Student: The target is small ribosomal subunit protein bS16 from Buchnera aphidicola subsp. Acyrthosiphon pisum.

Target sequence: MVKIRLARYGTKKRPFYKLVVADSRFSRNGRFIERLGYFNPIAKGKSEILKLNLERIEHWTNQGAQMSERTKKLIKQKR

Starting antibody Fv, numbered sequentially along each chain: VH: QVQLQESGPGLVAPSQSLSITCTVSGFSLTSYHVNWVRQPPGKGLEWLGMISRKGRTYYNSALKSRLSISKDNSKSQVFLKMNSLHTDDTARYYCARLTTRGFDYWGQGTTLTVSS VL: DIVLTQSPASLSASVGETVTITCRASGNVYASLAWYQQKQGKSPQLLVYYIRQLEDGVPSRFSGSGSGTQYSLKINSLQPEDFGSYYCQHTYHKSSTFGGGTKLEIK

Co-folded model of the target and the binder:
């Protein structure tokens, strides 16, 4: 099963997320098919909190990739 | 258990039309895209077009004016039509199932010869 | 439209040699690049997907690599059953394209 999800990176005090598409046969802690963007929840000022490759997200969803509810909410913020 | 099988006329005269049927089993046409690919004798693979699981069609831009793809979900059949045939359309024609990985299952193909 | 340029067009090699086939894309194909093997008289078979993932049953002597616009299929320790044609492919949700193919002949 192919899913679009957030993958946690960064440190304990400075979390950072990559939006990735991954195959369920891959380990969630490192392997993914493609990076689709990032989410920096502690970004300050005008620094970009969320960056998305909408074209690639559309490609993967048209191919049947599923999304978590957390991911759907995050993408809705940018529409 | 996933299978695709092409059937067609074999021999057709120039300027006539081609109609090929791809019959599938082991999966639903509402769940997967199906693609058409041809291969002239001794030559490479050429993508012709696709029908999506929702029924939308996309075509090779060079052949778009001559191609039509449709399907019948209840009969598990996908149809390829091509008009105004030339001898250059002589090829083996395949249907293939598309997944996120690529074309994971192919039919055995059916040969079309365009000759007078 | 993405164009895939595959090289070489043909290649002869001996059993036990290592060969590399390349596929150059006219634009970024991201992870949507696959390789197919076609033995004479047979349908193509998916060999590698997501650039470097081997399809089930494919021997580990095959490997895919690359990023951006440059991609390769490598066959280590070539075996007699490896002869045939190889194609790279890019698929986007509205279209697909194949490289021109590489014919591999065993000496």
């Amino acid at each position: 099963m192919v899913k679009i999800r957030l993958a946690r990176y960064g440190t304990k005090k400075r979390p950072f997320y990559k939006l990735v598409v991954a195959d369920s046969r891959f380990s969630r802690n490192g392997r993914f098919i493609e990076r689709l963007g990032y989410f920096n929840p502690i970004a300050k000022g005008k620094s970009e909190i969320l960056k998305l490759n909408l074209e690639r997200i559309e490609h993967w969803t048209n191919q049947g990739a599923q999304m978590s509810e957390r991911t759907k909410k995050l993408i809705k913020q940018k529409r | 258990q996933v299978q695709l099988q092409e059937s067609g006329p074999g021999l057709v005269a120039p300027s006539q039309s081609l109609s090929i049927t791809c019959t599938v089993s082991g999966f639903s046409l509402t769940s997967y895209h199906v693609n058409w690919v041809r291969q002239p004798p001794g030559k490479g693979l050429e993508w012709l077009g696709m029908i999506s699981r929702k029924g939308r069609t996309y075509y090779n831009s060079a052949l778009k004016s001559r191609l039509s793809i449709s399907k019948d979900n209840s009969k598990s059949q996908v149809f390829l039509k091509m008009n105004s045939l030339h001898t250059d359309d002589t090829a083996r024609y395949y249907c293939a199932r598309l997944t996120t990985r690529g074309f994971d299952y192919w039919g055995q193909g059916t040969t079309l010869t365009v000759s007078s | 439209d993405i164009v895939l340029t595959q090289s070489p067009a043909s290649l002869s090699a001996s059993v036990g040699e290592t060969v590399t086939i390349t596929c150059r894309a006219s634009g970024n194909v991201y992870a949507s690049l696959a390789w197919y093997q076609q033995k004479q008289g047979k349908s193509p078979q998916l060999l590698v997907y997501y650039i470097r993932q081997l399809e089930d049953g494919v021997p580990s002597r095959f490997s895919g690599s690359g990023s951006g616009t440059q991609y390769s299929l490598k066959i280590n320790s070539l075996q007699p059953e490896d002869f045939g044609s190889y194609y790279c492919q890019h698929t986007y949700h509205k279209s697909s394209t194949f490289g021109g193919g590489t014919k591999l002949e065993i000496k």

Tutor: All the structures and binding effects we discuss are computed, not measured.

Student: What does light-chain Y49V do?

Tutor: Predicted affinity is essentially unchanged. This framework tyrosine only grazes target R25, and valine makes no lasting contact, so the ring seems to contribute little. The starting design remains the current lead.

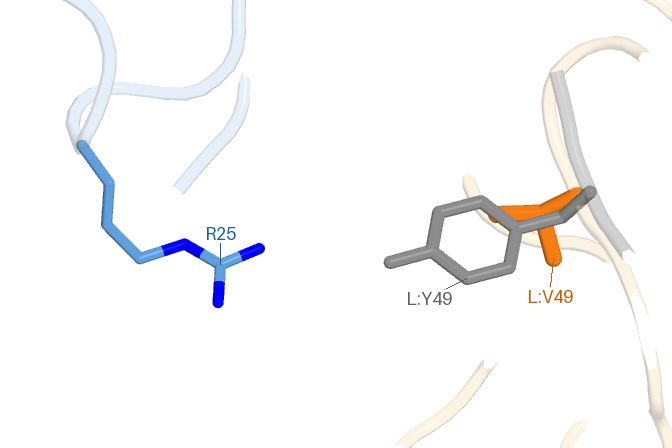
Light-chain Y49V near target R25, with the old side chain in gray, the new one in orange and the target in blue. Throughout, dashed lines are the polar contacts of just the one model drawn; the text counts only contacts that most of the models share.

Student: What about heavy-chain H33V/light-chain Y30Q?

Tutor: Predicted affinity decreases. Heavy-chain H33 in CDR-H1 hydrogen-bonds to the backbone of target N62, which valine's side chain cannot do. In CDR-L1, glutamine still lies against target E34 and R56, but neighboring A31 loses its backbone hydrogen bond to E34, and light-chain Y92 loses contact with target H59. Either swap could be responsible, and neither is kept.

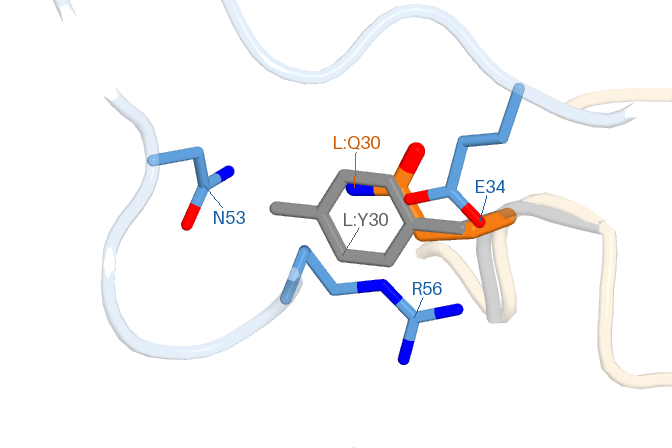
Light-chain Y30Q with target E34, N53 and R56.

Student: And light-chain H93Y?

Tutor: This variant is predicted to bind more tightly and becomes the current lead. Both rings at this CDR-L3 position rest against target E58, H59 and N62, with a backbone hydrogen bond to H59. Tyrosine trades histidine's hydrogen bond to N62 for one to E58, and light-chain A31 now also nestles against target E34. The longer, hydroxyl-tipped ring probably suits this helix and its acidic side chain better.

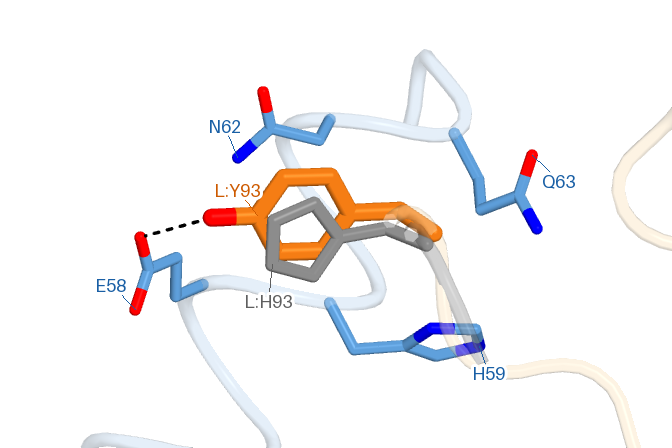
Light-chain H93Y with target E58, H59, N62 and Q63.

Student: How does light-chain T91Q fare?

Tutor: Predicted affinity stays about level, so the current lead stands. Threonine and glutamine both merely brush target H59 and Q63 from CDR-L3, and the longer amide finds no hydrogen-bond partner there.

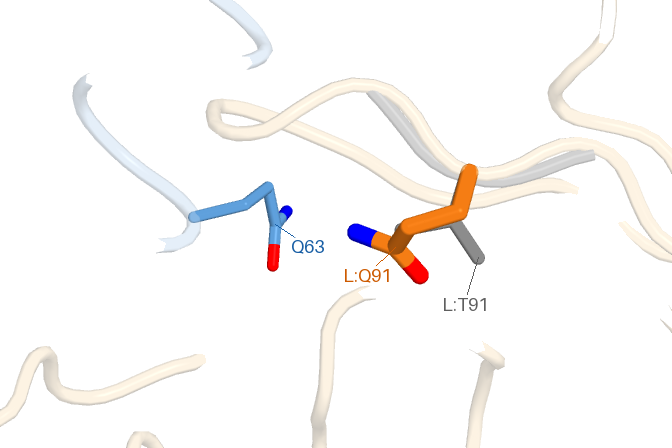
Light-chain T91Q with target Q63.

Student: What happens with light-chain Y50W/T91I?

Tutor: Predicted affinity increases, and both swaps enter the current lead. In CDR-L2, Y50 hydrogen-bonds to target D23 and contacts D23, F26, I33 and W60. Tryptophan keeps the D23 and I33 contacts and reaches V2, but gives up the rest. I91 stays peripheral.

Elsewhere, light-chain Y92 gains a hydrogen bond to target E55, while heavy-chain T100 loses target W60 and light-chain Q53 loses target F26. The broad indole may suit the nonpolar V2 and I33, but these mixed changes don't clearly explain the gain, and neither swap can take sole credit.

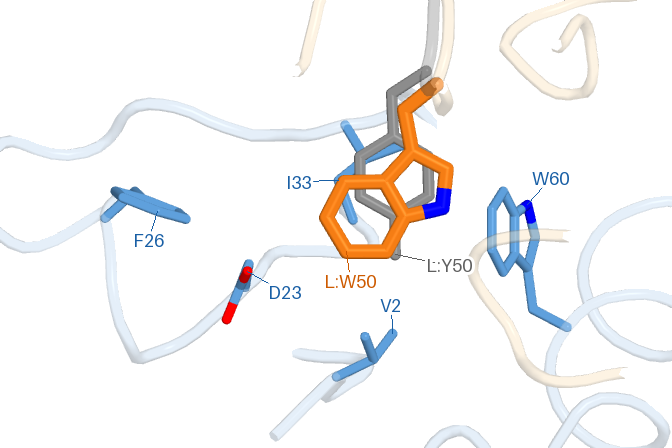
Light-chain Y50W with target V2, D23, F26, I33 and W60.

Student: What about heavy-chain T100V/light-chain A31S?

Tutor: Predicted affinity hardly moves, and neither swap is kept. In CDR-H3, valine resembles threonine in shape and meets the same target residues, V2 and Q63. Serine preserves alanine's contacts with target I33 and E34, including the backbone hydrogen bond, and adds a hydrogen bond to E34. Light-chain W50 also reaches target W60. The additions bring no evident benefit, perhaps because hydrogen bonds at an interface must replace those made with water.

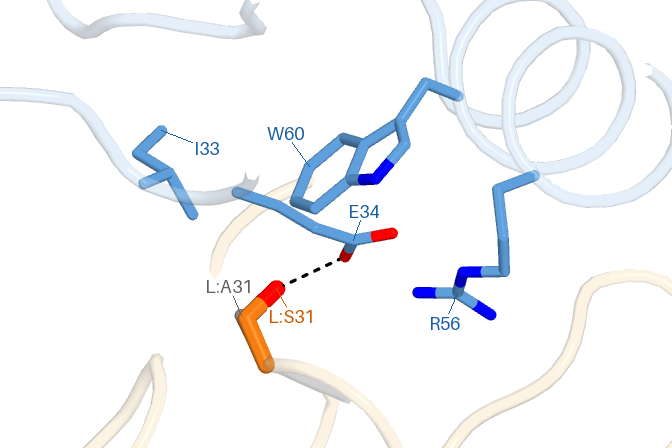
Light-chain A31S with target I33, E34, R56 and W60.

Student: And light-chain S32T/Y93V?

Tutor: This is expected to be a weaker binder than the current lead. S32 in CDR-L1 hydrogen-bonds to target R56 and H59; threonine retains the bond to R56 but simply leans against H59 and W60. V93 still touches target E58 and H59, but loses its hydrogen bonds to them and its contact with N62. Light-chain Y92 also slips off H59. A looser hold on this helix is the likely cost, though the swaps can't be separated.

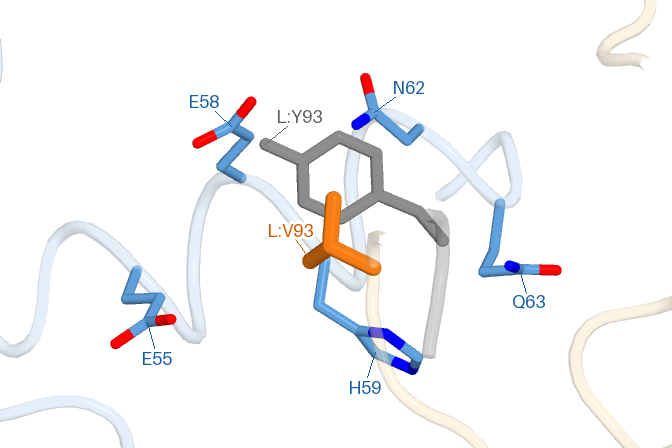
Light-chain Y93V with target E55, E58, H59, N62 and Q63.

Student: What does heavy-chain H33T/light-chain A31Y do?

Tutor: Predicted affinity is far lower, and the variant can't be placed reliably on the target, so its contacts are unknown. In the current lead, heavy-chain H33 bonds to the backbone of target N62, and light-chain A31 sits close against target I33 and E34. Threonine may be too short for the former role, or tyrosine too bulky for the latter. Both are dropped.

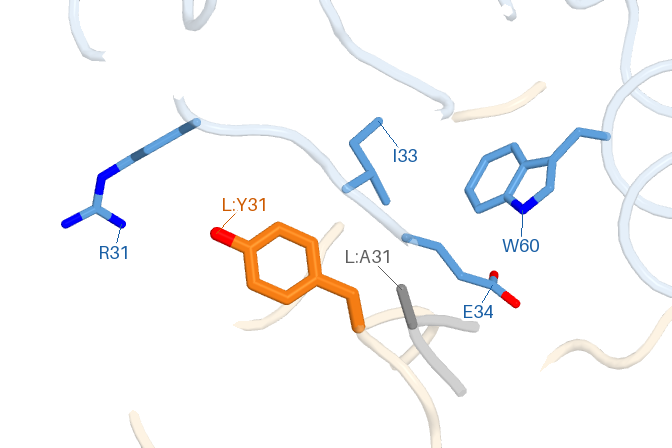
Light-chain A31Y with target R31, I33, E34 and W60.

Student: How about heavy-chain R101G?

Tutor: Predicted affinity decreases sharply, and no dependable binding arrangement emerges. This CDR-H3 arginine lies near target R25, so removing its positive charge might seem helpful. The contacts don't explain the result. Arginine may support the loop's shape or the pairing of the antibody chains, and it stays.

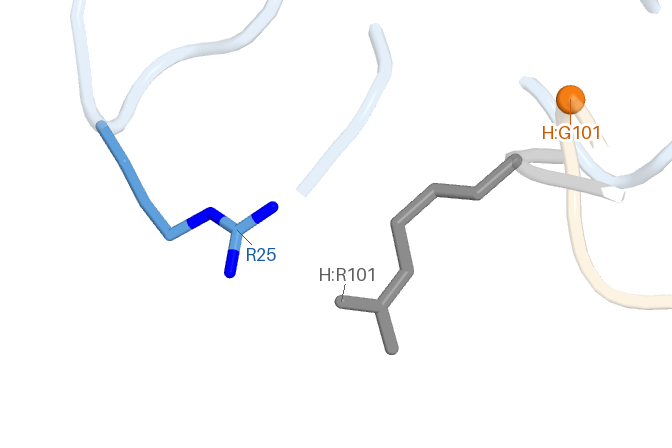
Heavy-chain R101G near target R25, with the variant overlaid on the current lead's pose.

Student: And light-chain R52Y?

Tutor: Predicted affinity is much the same. Neither residue makes persistent contact with the target from this CDR-L2 position, which probably explains why exchanging a charge for a ring matters so little. The current lead is unchanged.

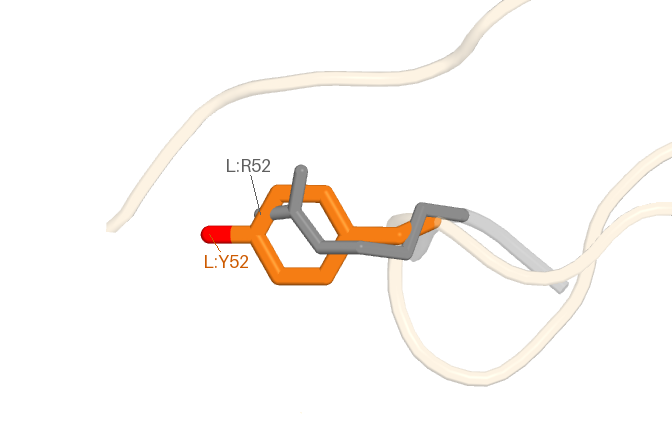
Light-chain R52Y, with no target residue near enough to show.

Student: What comes of heavy-chain R101A/light-chain Y93M?

Tutor: This variant is predicted to bind far more weakly and is set aside, with its placement too uncertain to describe. Methionine lacks the ring and hydroxyl that light-chain Y93 offers target E58, H59 and N62. Yet replacing heavy-chain R101 alone already gave a large predicted loss, so methionine's share is unclear. Alanine is less flexible than glycine, which hints that more than loop flexibility is involved.

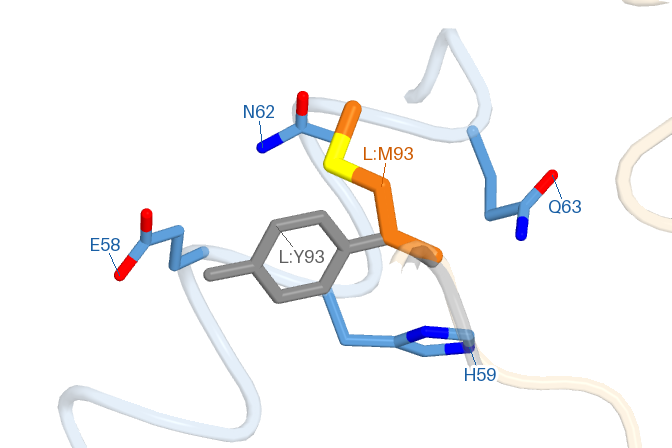
Light-chain Y93M with target E58, H59, N62 and Q63, with the variant overlaid on the current lead's pose.

Student: What about light-chain Y30K/Y92Q?

Tutor: Predicted affinity is lower than the current lead's. Lysine keeps Y30's contacts with target E34 and R56, but loses the hydrogen bond it makes to N53 in the current lead and forms no salt bridge with E34. Y92 in CDR-L3 lies against target E55 and H59 and hydrogen-bonds to E55, whereas glutamine only skims them and Q63. Light-chain Y93 also loses its bond to target E58. Light-chain W50 gains contact with target W60, apparently too little to compensate.

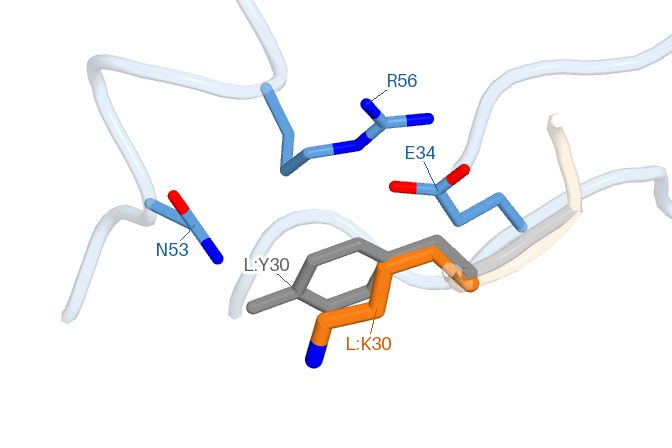
Light-chain Y30K with target E34, N53 and R56.

Student: How does heavy-chain T100Q/light-chain A31I compare?

Tutor: It is expected to be a weaker binder, so neither swap carries forward. Glutamine keeps the contacts with target V2 and Q63 and adds a hydrogen bond to Q63's backbone. Isoleucine still meets target I33 and E34 and, along with light-chain W50, reaches W60, but its backbone hydrogen bond to E34 is gone. Bulk at light-chain 31 may push the backbone away, which would fit the serine and tyrosine variants, although each included another swap.

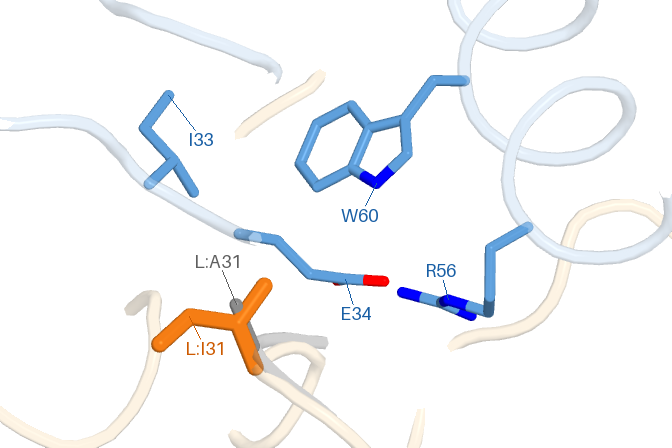
Light-chain A31I with target I33, E34, R56 and W60.

Student: And light-chain Y93R?

Tutor: Predicted affinity decreases, so tyrosine stays. Arginine forms a salt bridge with target E58, retains contact with E58, H59 and N62, and keeps the backbone hydrogen bond to H59. Heavy-chain H33 gains a hydrogen bond to target N62, and heavy-chain R101 no longer sits near target R25. However, light-chain Y92 stops resting against target E55 and H59. The ring at 93 may help seat its neighbor, and that may matter more than charge pairing.

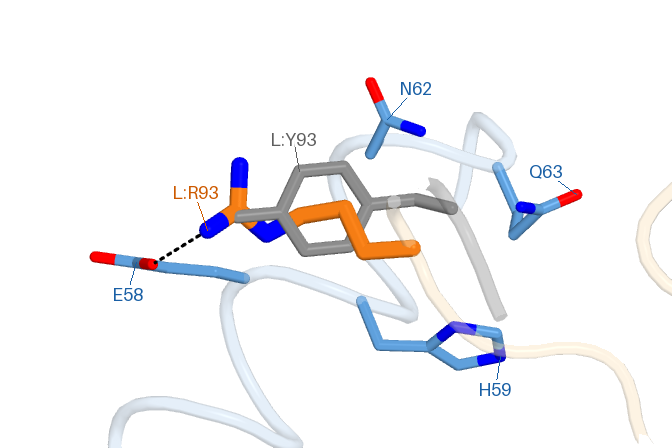
Light-chain Y93R with target E58, H59, N62 and Q63.

Student: What does light-chain Y92S do?

Tutor: The variant is predicted to bind more weakly, and the current lead stands. Serine only brushes target H59 and Q63, losing tyrosine's close fit against E55 and H59 and its hydrogen bond to E55. Both residues carry a hydroxyl, so this single swap suggests that the ring's reach and surface matter.

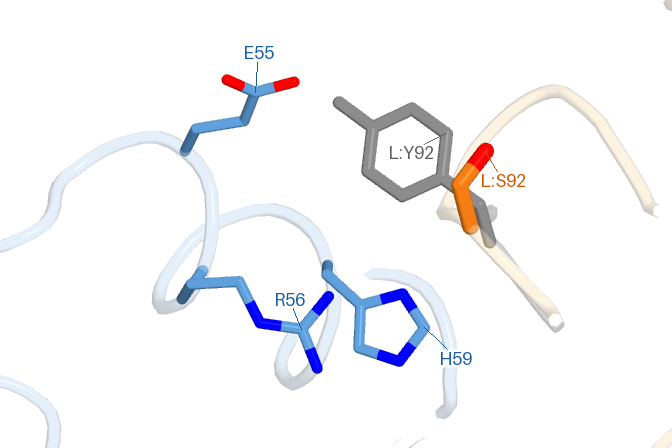
Light-chain Y92S with target E55, R56 and H59.

Student: What about light-chain Y30N/I91H?

Tutor: Predicted affinity is lower. Asparagine still contacts target E34 and R56 but misses the hydrogen bond to N53, while H91, like isoleucine, scarcely meets target H59 and Q63. Heavy-chain R53 gains a hydrogen bond to the backbone of target T61, and heavy-chain T100 regains target W60, yet these seem insufficient. Losing Y30 is the likelier cause, though it is not isolated. Neither swap is kept.

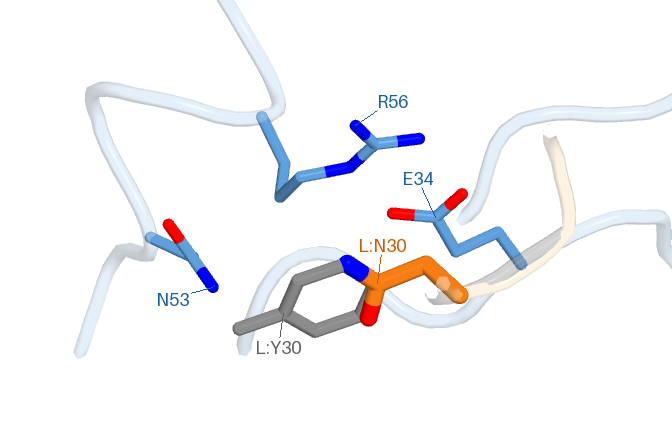
Light-chain Y30N with target E34, N53 and R56.

Student: Which design is best overall?

Tutor: The one carrying light-chain Y50W/T91I/H93Y. Its predicted affinity is much higher than the starting design's, with moderate confidence in the modelled interface.

Final sequence: VH: QVQLQESGPGLVAPSQSLSITCTVSGFSLTSYHVNWVRQPPGKGLEWLGMISRKGRTYYNSALKSRLSISKDNSKSQVFLKMNSLHTDDTARYYCARLTTRGFDYWGQGTTLTVSS VL: DIVLTQSPASLSASVGETVTITCRASGNVYASLAWYQQKQGKSPQLLVYWIRQLEDGVPSRFSGSGSGTQYSLKINSLQPEDFGSYYCQHIYYKSSTFGGGTKLEIK

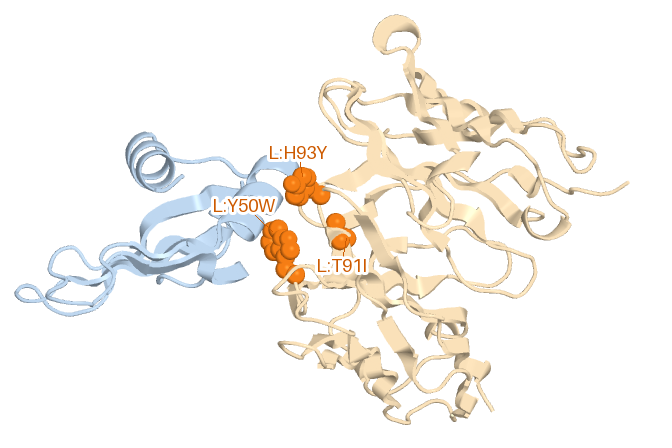
The final complex, with the target in pale blue, the binder in pale orange and the changed side chains as orange spheres.

Student: So what does this target want from a binder?

Tutor: The predictions favor aromatic rings that also make hydrogen bonds along the target helix from E55 to Q63. The clearest cases are light-chain Y92 against target E55 and H59, and light-chain Y93 against target E58, H59 and N62.

Evidence from paired swaps also favors light-chain Y30 by target E34, N53 and R56, a small residue at light-chain 31 that preserves the backbone bond to E34, and light-chain S32 bonding to R56 and H59. Light-chain W50, introduced with I91, covers target V2, D23 and I33.

The heavy chain contributes H33 and R53, bonding to the backbone of target N62, with L98 against target Q63 and a compact threonine or valine at 100 against V2 and Q63. Light-chain 49, 52 and 91 appear more tolerant.

The predictions argue against shrinking the interface tyrosines, crowding light-chain 31, trading light-chain Y93 for a salt bridge, or cutting back heavy-chain R101 just because it sits near a like charge.